# Designing a minibinder for a TerB family protein

The target is a TerB family tellurite resistance protein from Flavobacteriales.

Target sequence: MSFIDALYSGDHAKAKSHIRNLVRIACADGNIDDAEFKLLLRIARKYEIDEDMVQDIIKNVDSLPFTPPSSKEERYVQLWNLGRMVMADGVKDPDELSKISRFAIGLGFKAEMVPGLVDEVIGIVEAKSYEDDAIDAITKYIKSH

Starting binder: SIKIYKEIFEILLKIAKSVLKHGANKEEIEWHKDQYESMEKIAEKNPNNKELKKLLQEYRSVLKEMIKAQ

Computed backbone of the complex, before any changes:
Amino acid sequence: MSFIDALYSGDHAKAKSHIRNLVRIACADGNIDDAEFKLLLRIARKYEIDEDMVQDIIKNVDSLPFTPPSSKEERYVQLWNLGRMVMADGVKDPDELSKISRFAIGLGFKAEMVPGLVDEVIGIVEAKSYEDDAIDAITKYIKSH
Amino acid sequence: SIKIYKEIFEILLKIAKSVLKHGANKEEIEWHKDQYESMEKIAEKNPNNKELKKLLQEYRSVLKEMIKAQ
């Protein structure tokens, strides 16, 4: 089975729905800036979704069906990776909290949970935790709140 | 902080208005209902913040229109 065949499996459909939800967030005011587009491309590459497909999703976002957010663990991994990507240049961007928070909404997290969850994720990224430890910490945070 | 809740409410309102423009399926409406309940809790905990209350009321109005269009 080729890598392309795996992309059209159920896991690929989940990845497309996540990208679609994030595009809806980014395009909510009718625009997507370069930084947001680059971030969407980095997320898409993790799921073997190429730039042409991302452009198609952007072009057709309102005509595509809404897919409910995936199960808890996939959202945690994506949120952690979003945090890492936003913070990757090592320069504190005043908008880091806002960017991570917007994408947490796009991943389906409830509004009341987002500020505390994002603060926890930022702390985990700053501690340079390995993925398994980071996901365990996010899971523990969510279960206790 | 209060600033981040205002930003979240503004984003959710913009998403809701976009969905209303192009129609909403059942799953999208339920997602917005769940978010509305979460926004209500935030506004209740911040009763002196008139801006959050205003945004919540606008969101509720858009959600009602989504349900009517269903």

Every structure and outcome here is a computed prediction, not a laboratory measurement.

## The surface around target Ile25 and Ile105

Trial 1 is Ile4Arg + Ile11Phe + Ile15Phe + Trp31Phe. In the binder's first helix, Ile4 touches target Leu97 and Pro115, Ile11 target Arg102, and Ile15 target Ile25; in the second, Trp31 meets target Phe66. The predicted effect is favorable for binding. Arg4 forms a salt bridge with target Asp119, Phe11 and Phe31 reach target Ile105, and Phe15 spans target Ile25, Ala28 and Phe66. Broader nonpolar coverage and the charge pair may both help. This design becomes the template, the best so far and the basis for further edits.

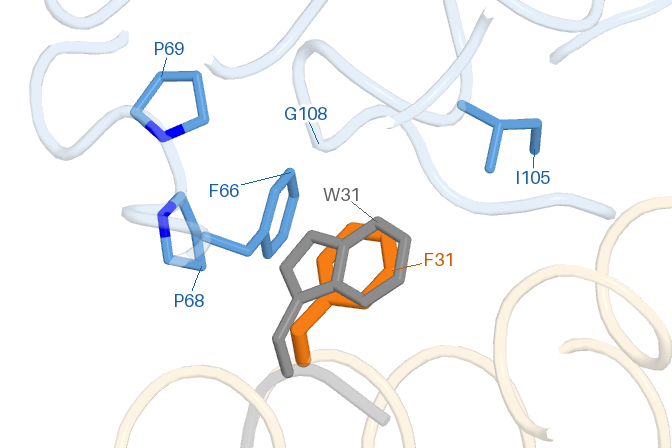
Trp31Phe near target Phe66, Pro68 and Ile105, with the old side chain gray, the new one orange and target residues blue. Dashes in these pictures mark polar contacts in a single prediction; the text counts only contacts that most of the models share.

Trial 2, Arg4Leu + Phe11Ile + Phe15Leu + Phe31Trp, revisits that salt bridge and those rings. After these edits, the binder is predicted to bind more loosely. Leu4 cannot pair with target Asp119, and positions 11 and 31 lose target Ile105, probably undoing the earlier gains. The template stays.

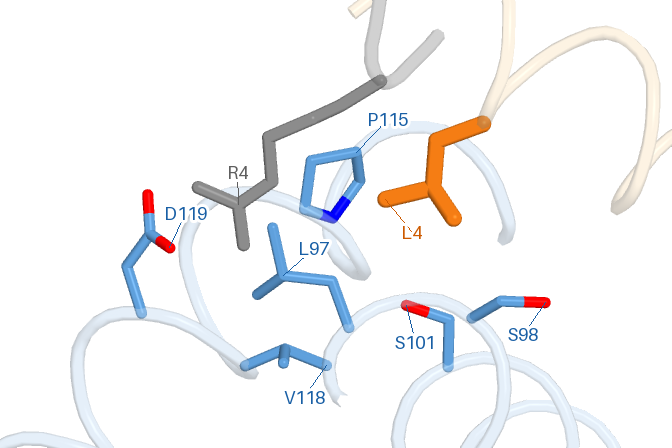
Arg4Leu near target Ser101, Pro115 and Asp119.

For trial 3, consider Leu12Met + Phe15Glu + His22Gln + Glu28Arg. Besides Phe15, this replaces Leu12 on target Ile105, His22 on target Asp62, and Glu28, which pairs with target Arg24. The set is predicted to worsen binding. Only Met12 keeps steady contact. Glutamate likely suits the nonpolar surface poorly, while Arg28 shares its former partner's charge.

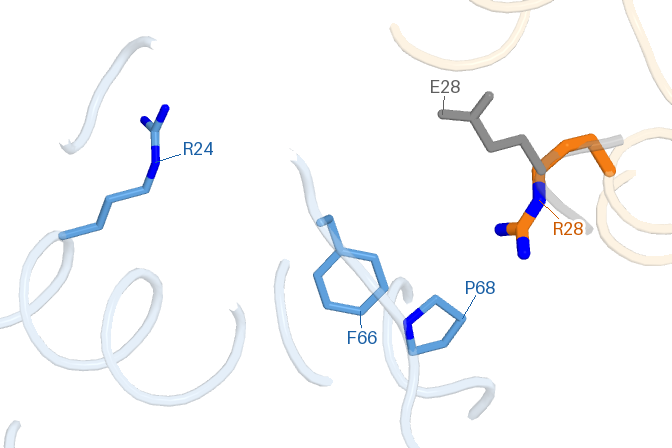
Glu28Arg near target Arg24 and Phe66.

Trial 4 is Ile8Lys + Phe11Ile + Val19Ala + Gln35Arg. Ile8 and Phe11 cover target Ile105, Val19 grazes target Arg24, and Gln35 hydrogen-bonds to the backbone of target Phe109 and Ala111. Once these edits are made, the predicted interaction is severely undermined. No reliable complex emerges, so the cause is uncertain, but burying Lys8 among nonpolar groups could be costly.

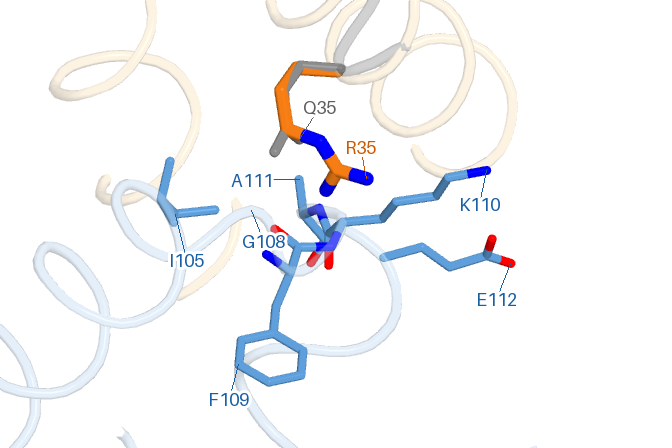
Gln35Arg, overlaid on the template's pose, near target Phe109 and Ala111.

Trial 5, Phe15Pro + His22Lys + Ile42Val + Lys45Ala, changes Phe15 and His22 again, plus Ile42, on target Ala111 and Glu112, and Lys45, which lacks a steady partner. The variant is predicted to bind worse. Lys22 makes a salt bridge with target Asp62, but Pro15 retains only target Ile25 and may distort the first helix.

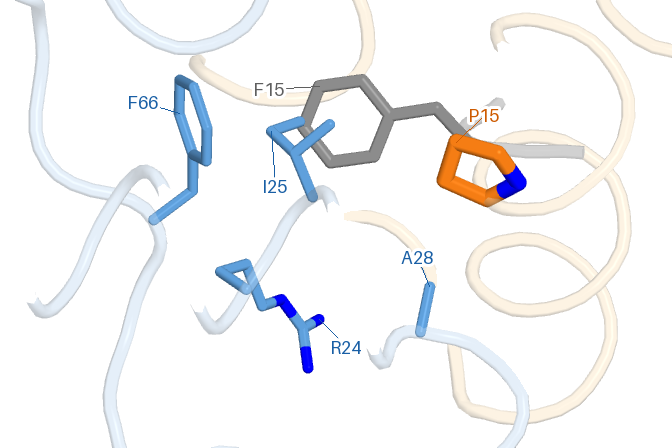
Phe15Pro near target Ile25, Ala28 and Phe66.

Trial 6 is Tyr5Glu + Val19Arg + Phe31Asn + Lys45Glu. Tyr5 hydrogen-bonds to the target Glu112 backbone, and Phe31 spans target Phe66 and Ile105; the other two contribute little contact. The edits render the modelled binder far less sticky. Glu5 loses the bond, Asn31 loses target Ile105, and Arg19 sits close to target Arg24, which probably repels it.

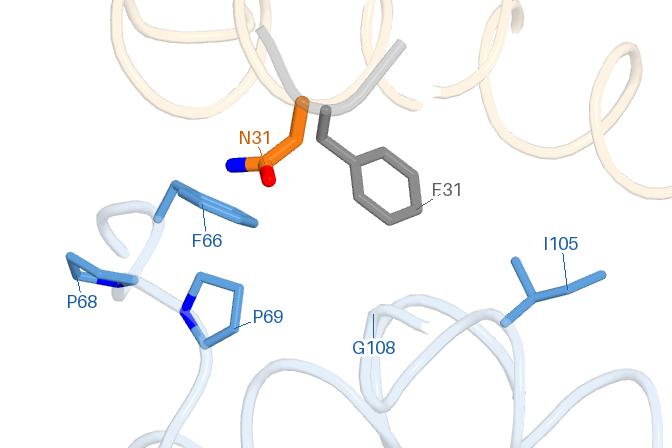
Phe31Asn near target Phe66 and Ile105.

## The edges near target Asp119 and Arg24

Trial 7 is Arg4Ser + Ser18Leu + Asn25Leu + Met39Tyr. Arg4 holds target Asp119 and Pro115, Ser18 brushes target Ala28, the binder's loop residue Asn25 skims target Pro65 and Phe66, and Met39 has no steady partner. The predicted effect is strongly unfavorable. Leu18 settles against target Cys27 and Ala28, but Ser4 gives up the salt bridge and a hydrogen bond to the target Pro115 backbone, plausibly a greater loss.

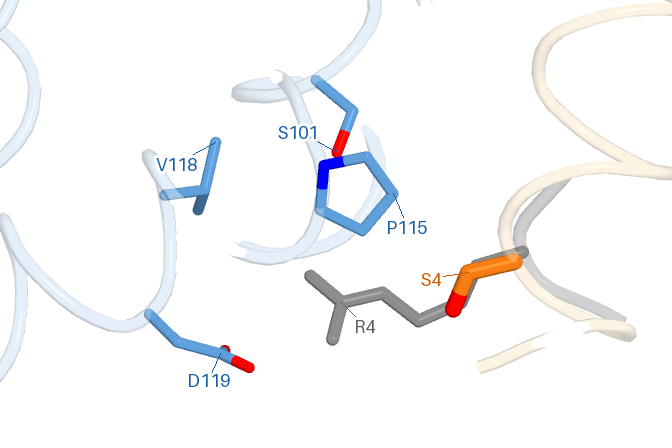
Arg4Ser near target Pro115 and Asp119.

Trial 8 is Ser18Asn + Val19Thr + Ile42Val + Glu58Gln. Ser18 and Val19 lightly touch target Ala28 and Arg24 respectively, Ile42 rests on target Ala111 and Glu112, and Glu58, in the third helix, makes no steady contact. After these edits, the binder is expected to bind tighter. Asn18 hydrogen-bonds to target Arg24 and lies against target Ala28, while His22 shifts its bond with target Asp62 to the backbone. The longer polar side chain at 18 is a plausible contributor, though no trial isolates it. All four edits enter the template.

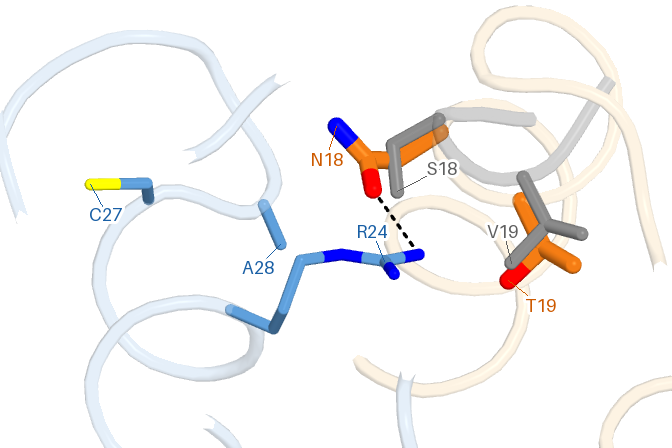
Ser18Asn + Val19Thr near target Arg24, Cys27 and Ala28.

For trial 9, consider Leu12Phe + Glu28Ile + Phe31Val + Lys41Glu. Leu12 and Phe31 touch target Ile105, Glu28 pairs with target Arg24, and Lys41 lies against target Glu112. Predicted binding worsens greatly, and the binder cannot be placed reliably. Losing a salt bridge and a ring while putting an acid beside target Glu112 could explain it.

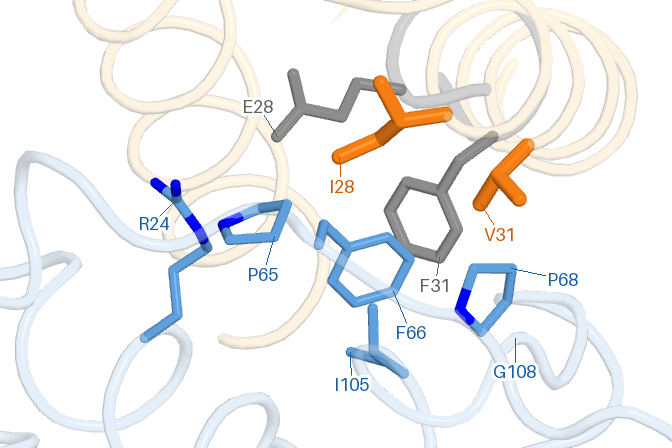
Glu28Ile + Phe31Val near target Arg24, Phe66 and Ile105.

Trial 10 is Phe15Arg + Asn18Asp + Glu28Leu + Lys45Ala. The first three residues all engage target Arg24, and in this template Lys45 pairs with target Glu112. Once the edits are made, the modelled interaction is badly weakened. Both salt bridges and the Asn18 hydrogen bond vanish, and Asp18 sits near target Asp29, where repulsion is likely.

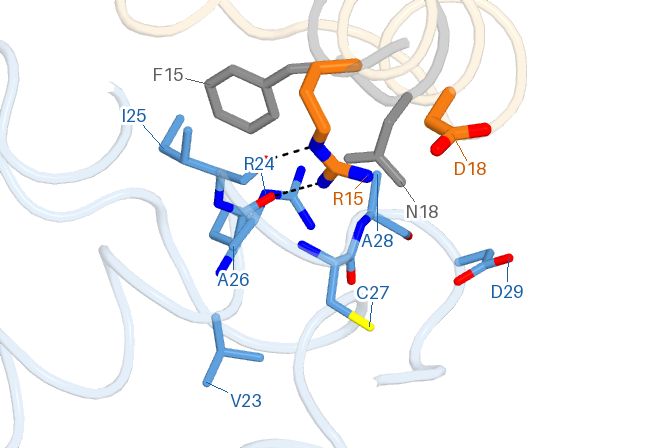
Phe15Arg + Asn18Asp near target Arg24, Ile25 and Asp29.

## The central surface and the target's 109–112 stretch

Trial 11 is Ile8Arg + Lys14Tyr + Phe15Leu + Ser38Lys. Ile8 nestles against target Ala111, Val114 and Pro115, Lys14 grazes target Asp29, Phe15 covers target Ile25, and Ser38 bonds to the backbone of target Ala111 and Glu112. The variant is predicted to bind far worse, with no dependable arrangement. Long, charged side chains may not fit at 8 and 38.

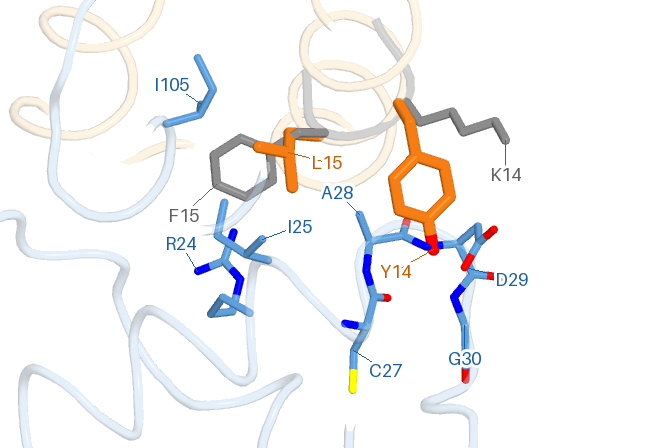
Phe15Leu + Lys14Tyr, overlaid on the template's pose, near target Ile25, Ala28 and Asp29.

Trial 12 is Phe11Leu + Asn18Ile + Ser38Gln + Met39Ser. Phe11 spans target Ile25, Ala28, Arg102 and Ile105, Asn18 and Ser38 supply hydrogen bonds, and Met39 brushes target Ala111. The edits leave the binder much less sticky in the prediction, and its position is unresolved. Leucine may cover too little surface, and isoleucine's side chain cannot hydrogen-bond.

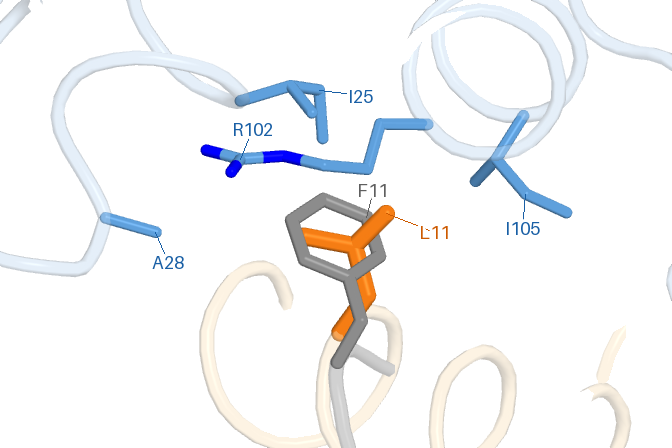
Phe11Leu near target Ile25, Arg102 and Ile105.

Trial 13, Phe11Tyr + Glu27Lys + Phe31Thr + Ser38Ile, changes both rings on target Ile105, the backbone-bonding Ser38, and Glu27, which has no steady partner. The predicted effect is very unfavorable. With no trustworthy complex, tyrosine's added hydroxyl cannot be judged apart from the loss of Phe31 and Ser38.

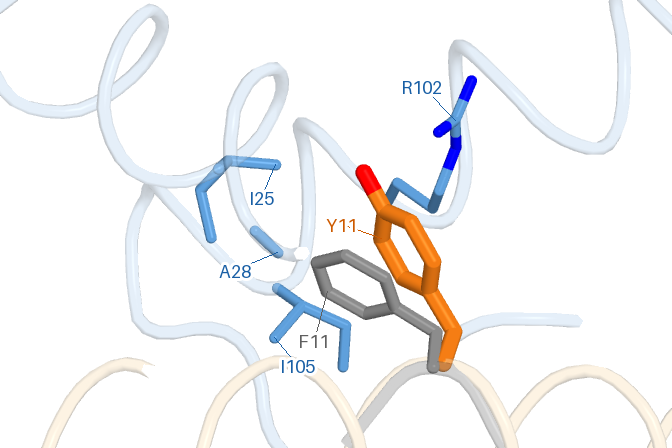
Phe11Tyr, overlaid on the template's pose, near target Ile25, Arg102 and Ile105.

Trial 14 is Tyr5Phe + Phe11Trp + Thr19Trp + Asn25Ser. Tyr5 bonds to target Glu112, Phe11 sits centrally, and Thr19 and Asn25 skim target Arg24 and Pro65 respectively. After these edits, the binder is predicted to bind less tightly. Phe5 lacks the bonding hydroxyl, Trp11 loses target Ala28, and Asn18 releases target Arg24. The larger rings may displace their neighbors.

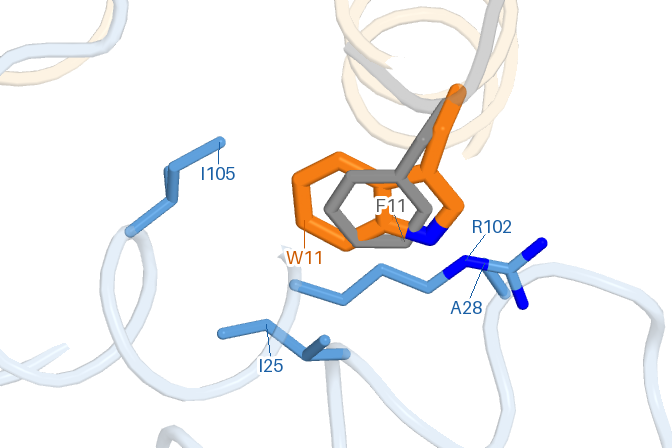
Phe11Trp near target Ile25, Ala28 and Ile105.

For trial 15, consider Asn18Lys + Glu28Leu + Gln35Thr + Ser38Glu. The first two residues hold target Arg24, and the others bond to the target's 109–112 backbone. Predicted binding worsens sharply. Lys18 finds the target Cys27 backbone, but both polar links to target Arg24 disappear. Thr35 loses contact, probably being too short, and Glu38 keeps its bond only to target Ala111.

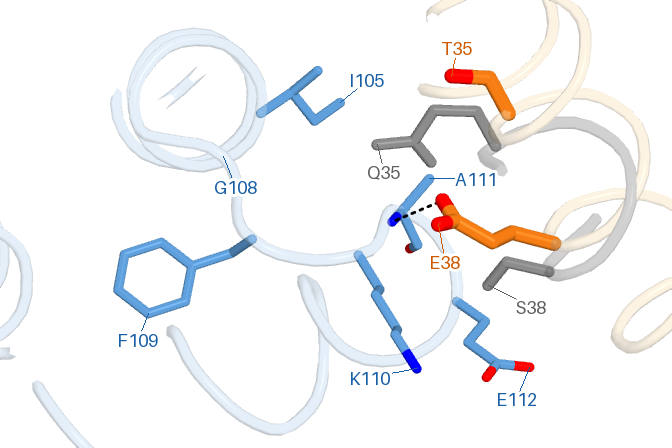
Ser38Glu + Gln35Thr near target Phe109, Ala111 and Glu112.

## The surfaces at target Pro115 and Phe66

Trial 16 is Tyr5Trp + Ile8Trp + Phe15Ile + Glu28Trp. Tyr5 and Ile8 rest on target Pro115, and Phe15 and Glu28 on target Phe66. Once these edits are made, the predicted interaction is greatly weakened, and no convincing complex forms. The tryptophans may crowd the interface, although the cause remains unclear.

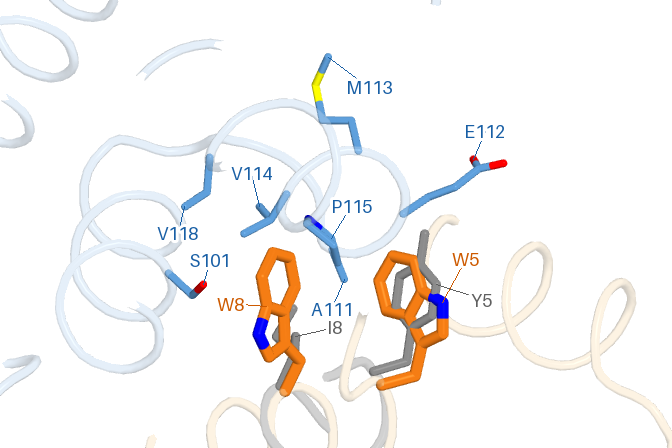
Ile8Trp + Tyr5Trp, overlaid on the template's pose, near target Ala111, Val114 and Pro115.

Trial 17 is Phe15Leu + His22Tyr + Glu28Lys + Phe31Leu. His22 bonds to the backbone of target Asp62 and Leu64, and the others surround target Phe66. The variant is predicted to bind less well. Tyr22 loses those bonds, Lys28 loses the salt bridge, Leu15 makes only glancing contact, and Leu31 keeps just target Pro68. Leucine seems to lack the rings' reach.

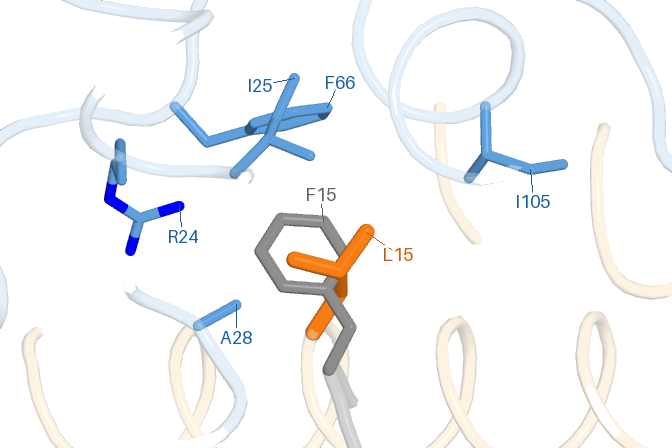
Phe15Leu near target Ile25, Ala28 and Phe66.

Trial 18 is Glu27Asp + Glu28Leu + Phe31Asp + Val42Ile. Glu27 has no steady partner, Glu28 and Phe31 flank target Phe66, and Val42 touches target Glu112. The edits make the modelled binder far less sticky. Ile42 regains target Ala111, but Leu28 cannot pair with target Arg24, and Asp31 leaves the nonpolar patch, probably because of its charge.

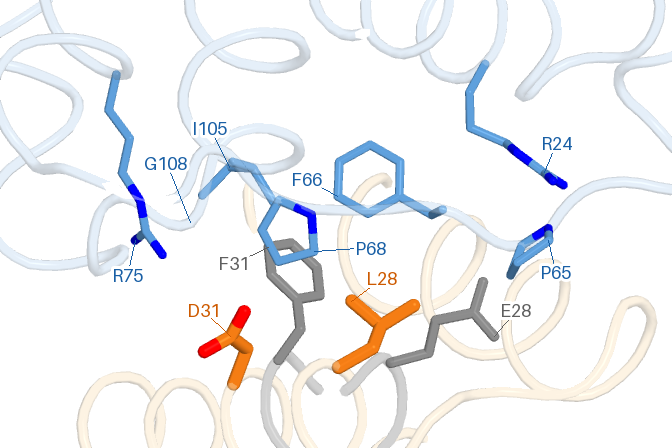
Glu28Leu + Phe31Asp near target Arg24, Phe66 and Ile105.

## What this target wants

The best design is the trial 8 template, which also carries the trial 1 edits. It has a confidently modelled interface and is predicted to bind far better than the start.

Final binder: SIKRYKEIFEFLLKFAKNTLKHGANKEEIEFHKDQYESMEKVAEKNPNNKELKKLLQQYRSVLKEMIKAQ

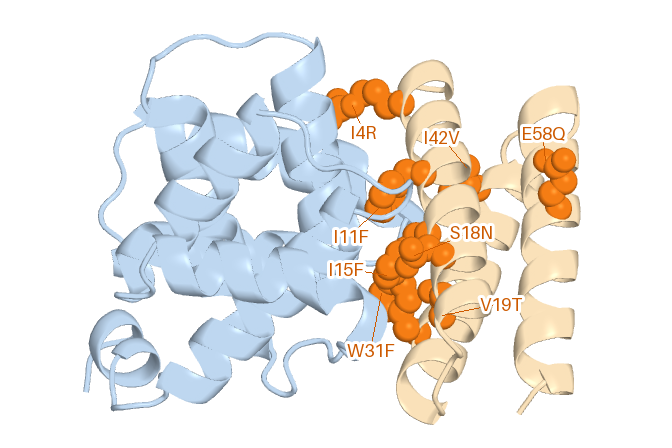
The final complex, with the target pale blue, the binder pale orange and side chains that differ from the start as orange spheres.

Because edits came in groups, individual preferences are inferences. The predictions favor phenylalanine at binder positions 11, 15 and 31, covering target Ile25, Phe66 and Ile105, with aliphatic Ile8 and Leu12 alongside.

Around that center, they favor complementary charges: Arg4 for target Asp119, Glu28 for target Arg24, and Lys45 for target Glu112. They also favor hydrogen-bonding side chains, with Asn18 meeting target Arg24 and Tyr5, His22, Gln35 and Ser38 meeting the target's backbone.

The predictions argue against charge at binder positions 8, 15 and 31, replacing the central phenylalanines, enlarging Ile8 or Ser38, proline within the first helix, and like charges beside target Arg24, Asp29 or Glu112.